User: The target is a contact-dependent growth inhibition system immunity protein from Burkholderiales, possibly just one domain of it.

Target sequence: MLDFWGGSVMGVHRILRCLFSACLNQDFDLIFGTADDAIRAFFDHGSRDEVLAAIEEIRAIVNMNLQESEAQKLILEDLGSCYYYPADWPSAALWLNHVVGLLGG

Starting nanobody, numbered sequentially along the chain: QVQLVQSGGGLVQAGGSLRLSCAASVRISSLFLVGWYRQAPGKQRELVADILGRGKINYADSGKGRFTISRDNAKNTVYLQMNRLKPEDTAVYYCHALILLSDDPDAWGQGTQVTVSS

Predicted structure:
């Protein structure tokens, strides 16, 4: 059974939800300047364990090979990103791999 | 549901000092960042100073050398000490915090007016 949110109702992508909803919140441009700088702030000041977990969660999402509409709903609704990546990136996978790079992965 | 309650604003003559306070409903040590912004009439809200969770402090150029941000973990309070105030510091000042692992991670205080007369 396909579940856009990673197959489990409870706790799936917990660290990534934290990262996106907090650092890419509705005021991220005021607080950090850009989405990339918000991610860099998490890399610089988050715990090493949280950063590594975020990378693993991102890679798991990319490996699900979601259809683009499914990925958008996951990222923008369920994970709570206020950064609208489709305006700047042709796919969730390309943007998410970019985010992994910013996190040192 | 992080609540930030501000105090300490008001009217002061140029050259004077004010200390703004921001009391949080959660432990200050659990915040990813906490800081102060200001908004003057007709201008966009802008950063004044912040403290990231591991202690790095950033100051905007406009207040650097005159303003000091600090926190008191025992009182769950963040402070902005503003010295040598100028009329151009007149603005509404807002406390802001981010907390990870929260349903409502982005919190703003109610705002406090600071007015610096010449």
């Amino acid at each position: 059974m396909l579940d856009f949110w990673g197959g489990s109702v409870m706790g799936v992508h917990r660290i990534l939800r934290c990262l996106f909803s907090a650092c890419l919140n509705q005021d991220f441009d005021l607080i950090f300047g850009t989405a990339d700088d918000a991610i860099r702030a998490f890399f610089d000041h988050g715990s090493r364990d949280e950063v590594l977990a975020a990378i693993e969660e991102i890679r798991a999402i990319v490996n699900m090979n979601l259809q683009e509409s499914e990925a958008q709903k996951l990222i923008l609704e369920d994970l709570g990103s206020c950064y609208y990546y489709p305006a700047d990136w042709p796919s969730a996978a390309l943007w998410l791999n970019h985010v992994v790079g910013l996190l040192g992965g | 549901q992080v609540q930030l309650v501000q105090s300490g604003g008001g009217l002061v003559q140029a050259g004077g000092s004010l200390r703004l306070s921001c009391a949080a409903s959660v432990r200050i040590s659990s915040l990813f960042l906490v800081g102060w912004y200001r908004q003057a009439p007709g201008k966009q809200r802008e950063l004044v100073a912040d403290i990231l969770g591991r202690g790095k402090i950033n100051y905007a150029d406009s207040g650097k050398g005159r303003f000091t941000i600090s926190r008191d973990n025992a009182k769950n309070t963040v402070y902005l000490q503003m010295n040598r105030l100028k009329p151009e510091d007149t603005a509404v000042y807002y406390c802001h915090a981010l907390i990870l692992l929260s349903d409502d991670p982005d919190a703003w205080g109610q705002g406090t007016q600071v007015t610096v007369s010449s």

Model: The structures and outcomes described here are computed by a structural model, so they are plausible but have not been verified by measurement.

User: With the starting nanobody as the reference, what does D106G in CDR3 do?

Model: It ranks higher and becomes the reference. Binder D106 lies against target N25, close to the negative charge of target D27. Glycine makes no lasting contact, so the benefit probably comes from removing that repulsion.

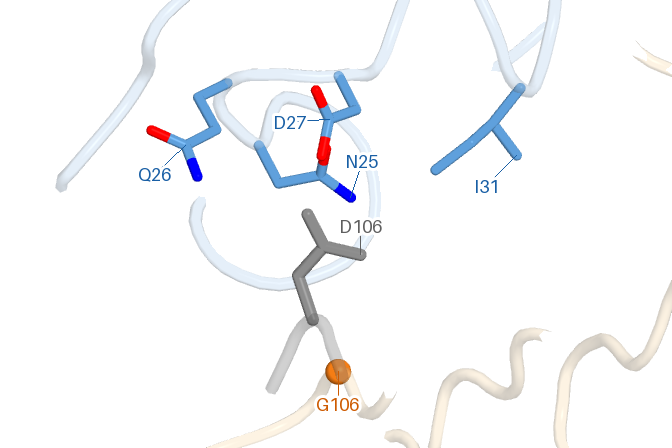
The D106G swap near target N25, Q26 and D27, with the old side chain gray, the new one orange and target residues blue. Each close-up shows one of several predicted models, with close polar atoms joined by dashes; the description keeps to bonds found in a majority of the models.

User: What about L33V in CDR1, with L100T and D103E in CDR3?

Model: That is a large predicted loss. In the reference, binder L33 meets target F32, binder L100 meets target F42 and H45, and binder D103 forms a salt bridge with target R17. The design cannot be placed reliably, so its new contacts are unknown. Shrinking two hydrophobic side chains may contribute.

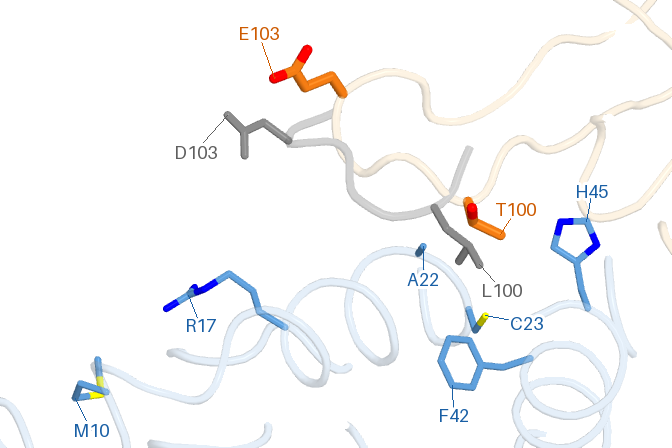
L100T and D103E, with target R17, F42 and H45.

User: And L31T in CDR1, plus L101I and D103Y?

Model: This ranks far lower. The swaps alter binder L31, which grazes target H45, binder L101, which rests on target C18, and the salt bridge to target R17. No dependable pose emerges, and the three effects cannot be separated.

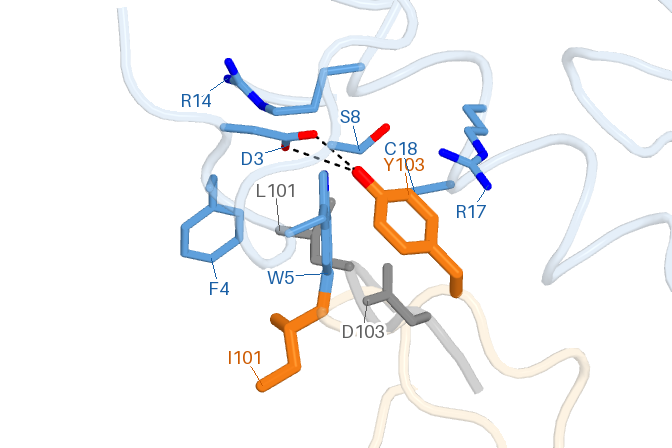
D103Y and L101I, with target R14, R17 and C18.

User: How does L52E in CDR2 fare together with P105D in CDR3?

Model: It is far inferior by the score. Binder L52 only brushes target A41, while binder P105 sits on target A22. The new pose is uncertain, but both swaps put a charge beside a small nonpolar residue, which may be costly.

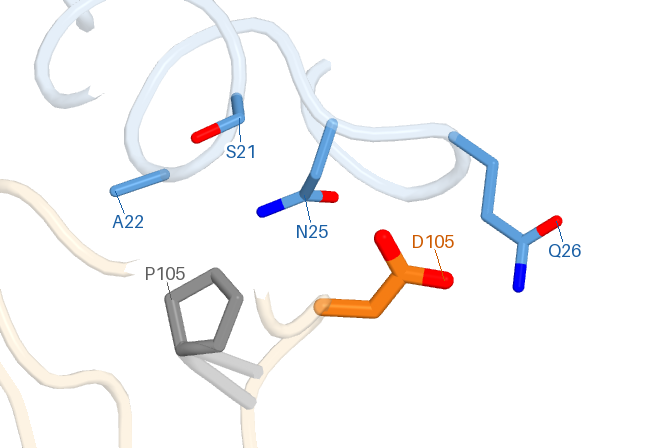
P105D near target S21, A22 and N25, with the variant overlaid on the reference pose.

User: What does D103L do alone?

Model: The modelled interaction gets much weaker, and the model cannot settle on a placement. Leucine cannot pair with target R17 as aspartate does, which suggests that this reference depends on the salt bridge.

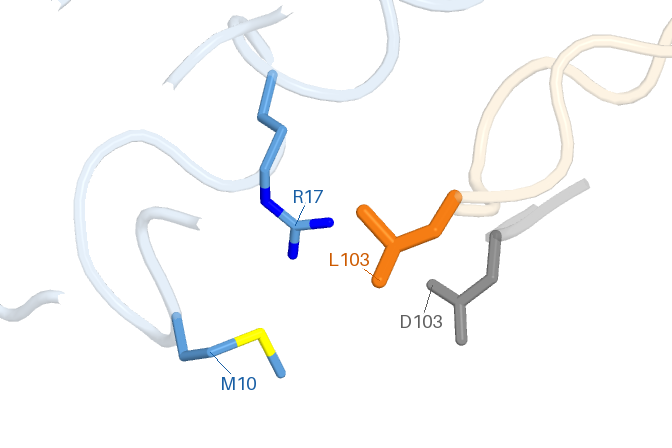
D103L, with target M10 and R17.

User: What happens with L33F?

Model: It ranks lower. Binder L33 contacts target F32, whereas the bulkier ring meets target I31 and the nanobody shifts. Binder Y37 trades its contact with target L30 for a hydrogen bond to target D27, binder F32 moves from target F42 to A22, and binder R54 loses its hydrogen bond to the backbone of target H45. The ring seems too large for the original fit.

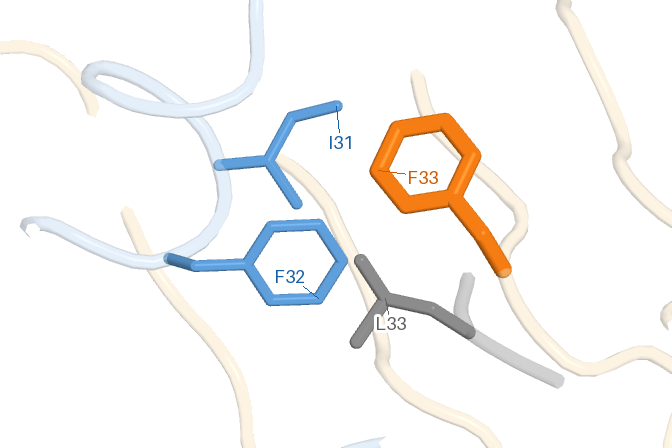
L33F, with target I31 and F32.

User: How about L100F, D104E and G106N, all in CDR3?

Model: They give a predicted gain, and this design becomes the reference. Binder L100 touches target F42 and H45, while F100 reaches target C18, L19, F42 and E50, apparently filling a largely hydrophobic patch. Where glycine had no partner, binder N106 hydrogen-bonds to target N25 and D27 without adding a negative charge. Position 104 has no lasting contact before or after.

No single swap can take the credit. Binder R54 loses its hydrogen bond to target H45, and the salt bridge from binder D103 goes too, so that bridge is not always needed.

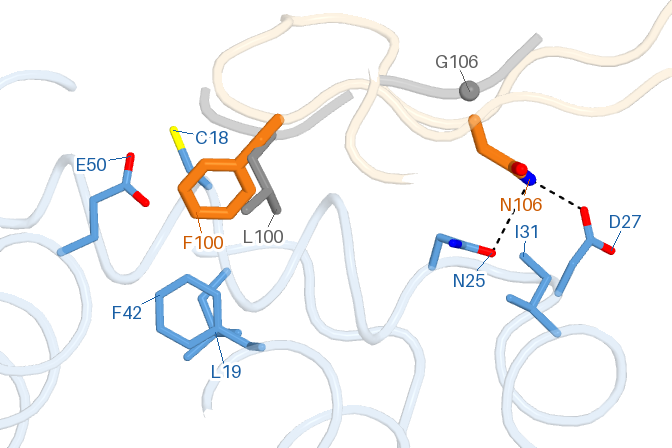
L100F and G106N, with target C18, L19, N25, D27, F42 and E50.

User: What does L98V in CDR3 do?

Model: The design is far inferior by the score. Binder L98 spans target A22 and F32, and valine is probably too short to reach both, though there is no trustworthy pose to confirm it.

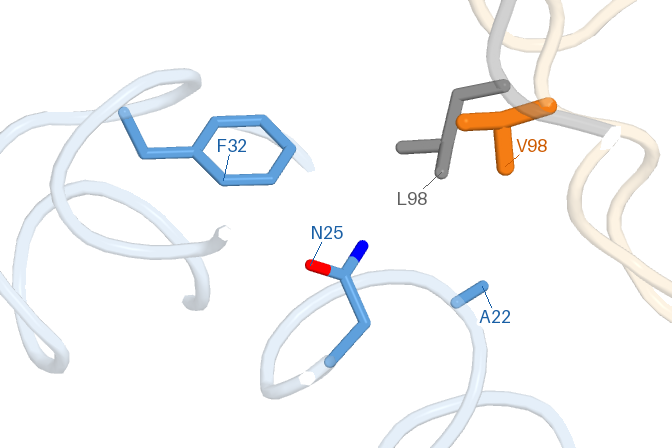
L98V, with target A22, N25 and F32.

User: And L98V combined with N106R?

Model: This ranks lower than the reference, though less severely than L98V alone. Binder V98 keeps target A22 but loses target F32. Binder R106 gives up the hydrogen bonds to target N25 and D27 and only skims target S21 and A22. The nanobody shifts, pulling its framework Y37 and R45 off target L30, and new contacts with target I31 and F32 apparently do not compensate.

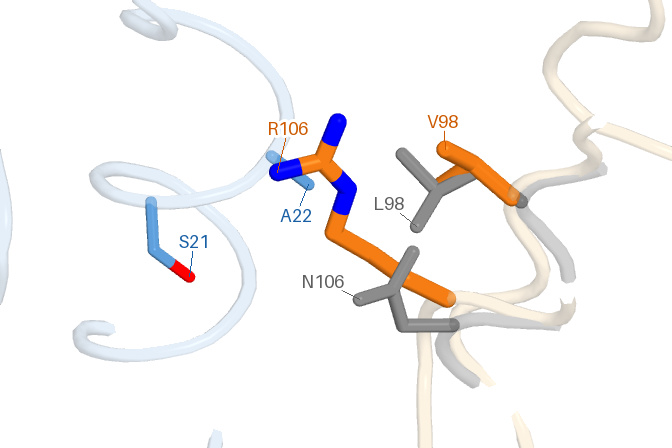
N106R and L98V near target S21 and A22, with the reference binder overlaid on this design's pose.

User: What about L52I in CDR2?

Model: The modelled interaction gets stronger, making this the new reference. Leucine and isoleucine both lie against target H45, and binder K56 now joins in there. The different branching may help the loop settle around the histidine.

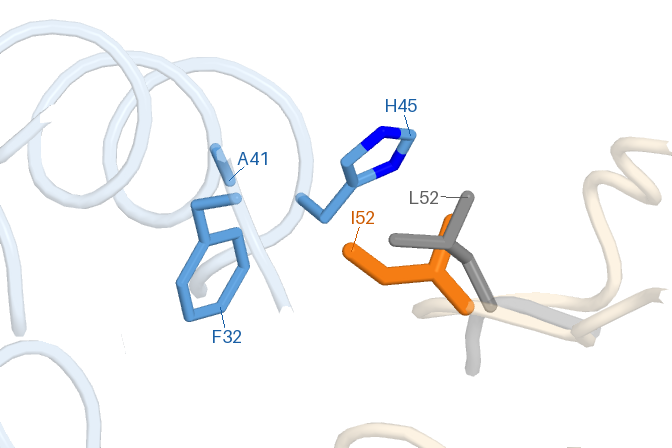
L52I, with target F32, A41 and H45.

User: How do F100Y, D103L and P105N work together?

Model: The result is a large predicted loss. Binder Y100 touches target A22 and F42, just as F100 does in this reference. Binder L103 gains a contact with target R17, and binder N105 stays on target A22 while hydrogen-bonding to target S21. These contacts do not explain the drop, although burying a hydroxyl or losing proline's rigidity could matter.

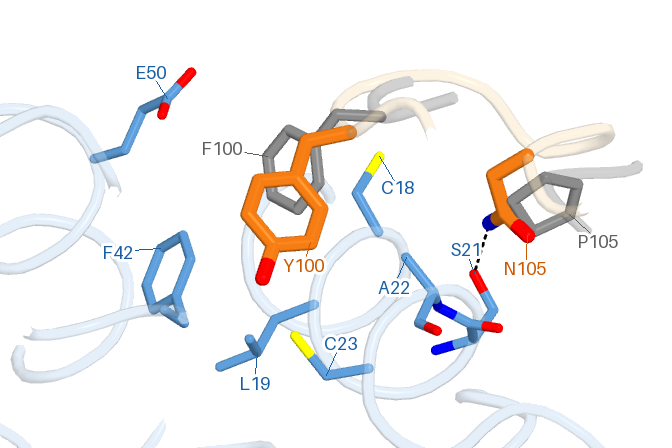
F100Y and P105N, with target S21, A22 and F42.

User: What about F32I in CDR1 with P105L?

Model: It ranks far lower, with no reliable placement. In the reference, binder F32 lies on target H45 and binder P105 on target S21 and A22. Both replacements are hydrophobic, so shape may matter more than greasiness here.

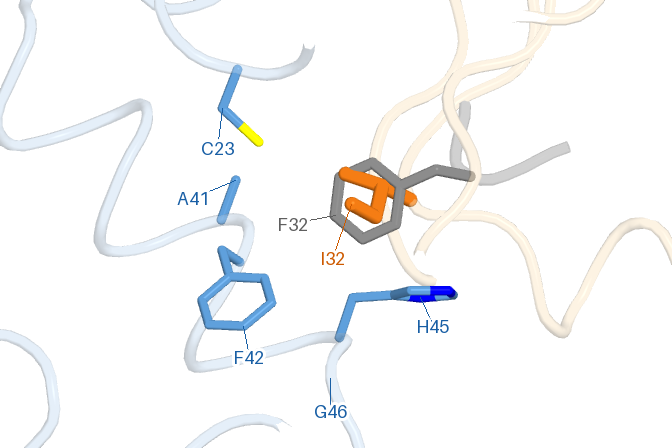
F32I, with target A41, F42 and H45.

User: What do I99D and S102G in CDR3 do?

Model: The design is superior by the score and takes over as the reference. Binder I99 just brushes target A22, and none of D99, S102 or G102 holds a lasting contact. Binder F100 even lets go of target A22, and binder L101 of target C18. The contacts leave the gain unexplained, though a change in loop shape is possible.

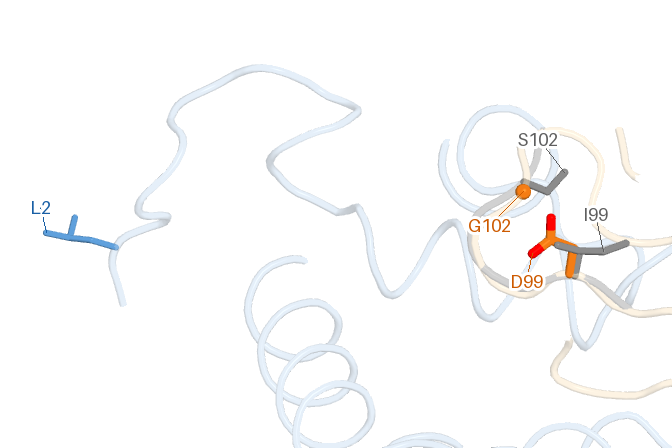
I99D and S102G, with target L2.

User: And P105Y with N106D?

Model: The modelled interaction becomes much weaker, and the pose is undetermined. In the reference, binder P105 fits against target S21 and A22, and binder N106 hydrogen-bonds to target N25, Q26 and D27. Tyrosine may crowd the first spot, while aspartate probably restores the repulsion from target D27.

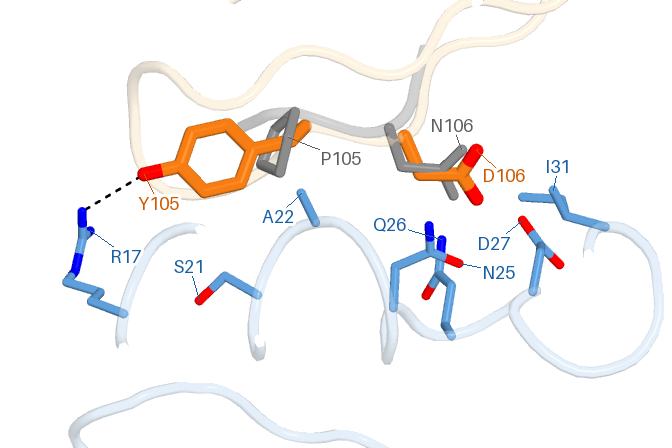
N106D and P105Y, with target S21, A22, N25, Q26 and D27.

User: What does P105L do by itself?

Model: It brings a large predicted loss. Leucine keeps neither of proline's contacts with target S21 and A22, and neighboring binder N106 loses its hydrogen bond to target Q26, although binder L98 gains target A22. Proline probably both fits this surface and holds the loop in position.

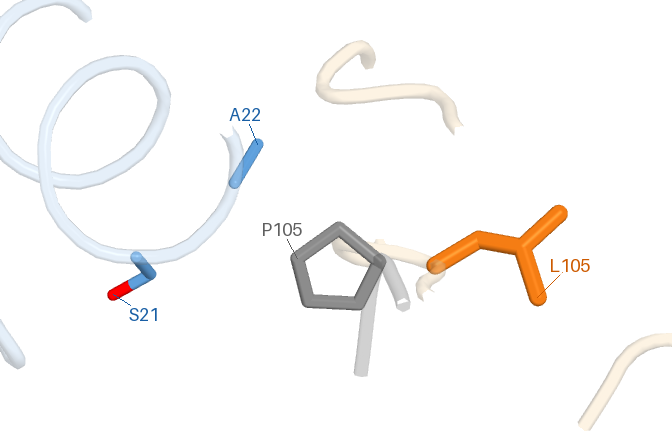
P105L, with target S21 and A22.

User: How about G53Y in CDR2 with L98T?

Model: That ranks far lower, and the model finds no convincing arrangement. Binder G53 lightly touches target H45, where tyrosine may lack room. Binder L98 lies on target F32, which the shorter, polar threonine may fail to cover. Either swap could be responsible.

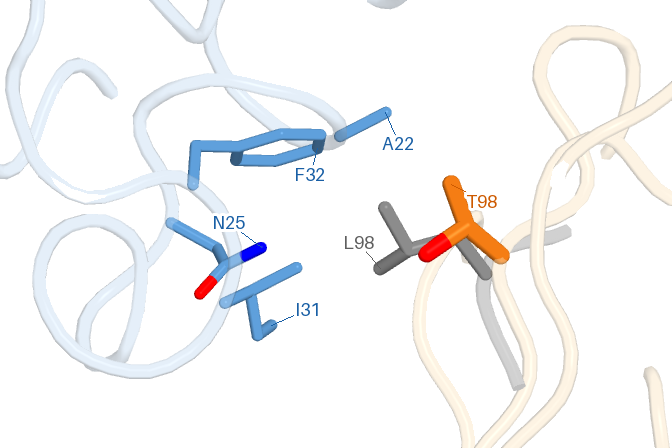
L98T, with target A22, I31 and F32.

User: Which design is best overall?

Model: It is the reference carrying L52I, I99D, L100F, S102G, D104E and D106N, the last reached by way of glycine. It ranks far higher than the start, and its interface is predicted with confidence.

Final sequence: QVQLVQSGGGLVQAGGSLRLSCAASVRISSLFLVGWYRQAPGKQRELVADIIGRGKINYADSGKGRFTISRDNAKNTVYLQMNRLKPEDTAVYYCHALDFLGDEPNAWGQGTQVTVSS

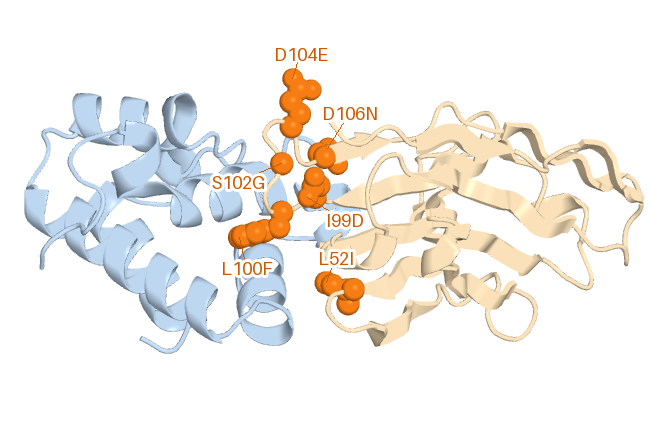
The final complex, with the target pale blue, the binder pale orange and side chains that differ from the start as orange spheres.

User: What does this target want from a binder?

Model: The predictions favor well-fitted hydrophobic side chains along its helices. Binder F100 covers target C18, L19, F42 and E50, and leucines at binder positions 33 and 98 meet target F32. Binder F32 lies on target F42 and H45, with binder I52 and K56 also against H45. Binder H96 meets target I31, and the framework's Y37, R45 and W108 surround target L30.

By the target's N25 to D27 loop, they favor neutral hydrogen-bonding groups, as in binder N106 and W108, with binder P105 resting on target S21 and A22.

They disfavor a negative charge at binder position 106, a shorter side chain at 98, a bulky ring at 33 and replacing the proline at 105. Binder D103 is best kept while it pairs with target R17. Support for F100 and N106 comes from combined swaps, so their individual contributions are less certain.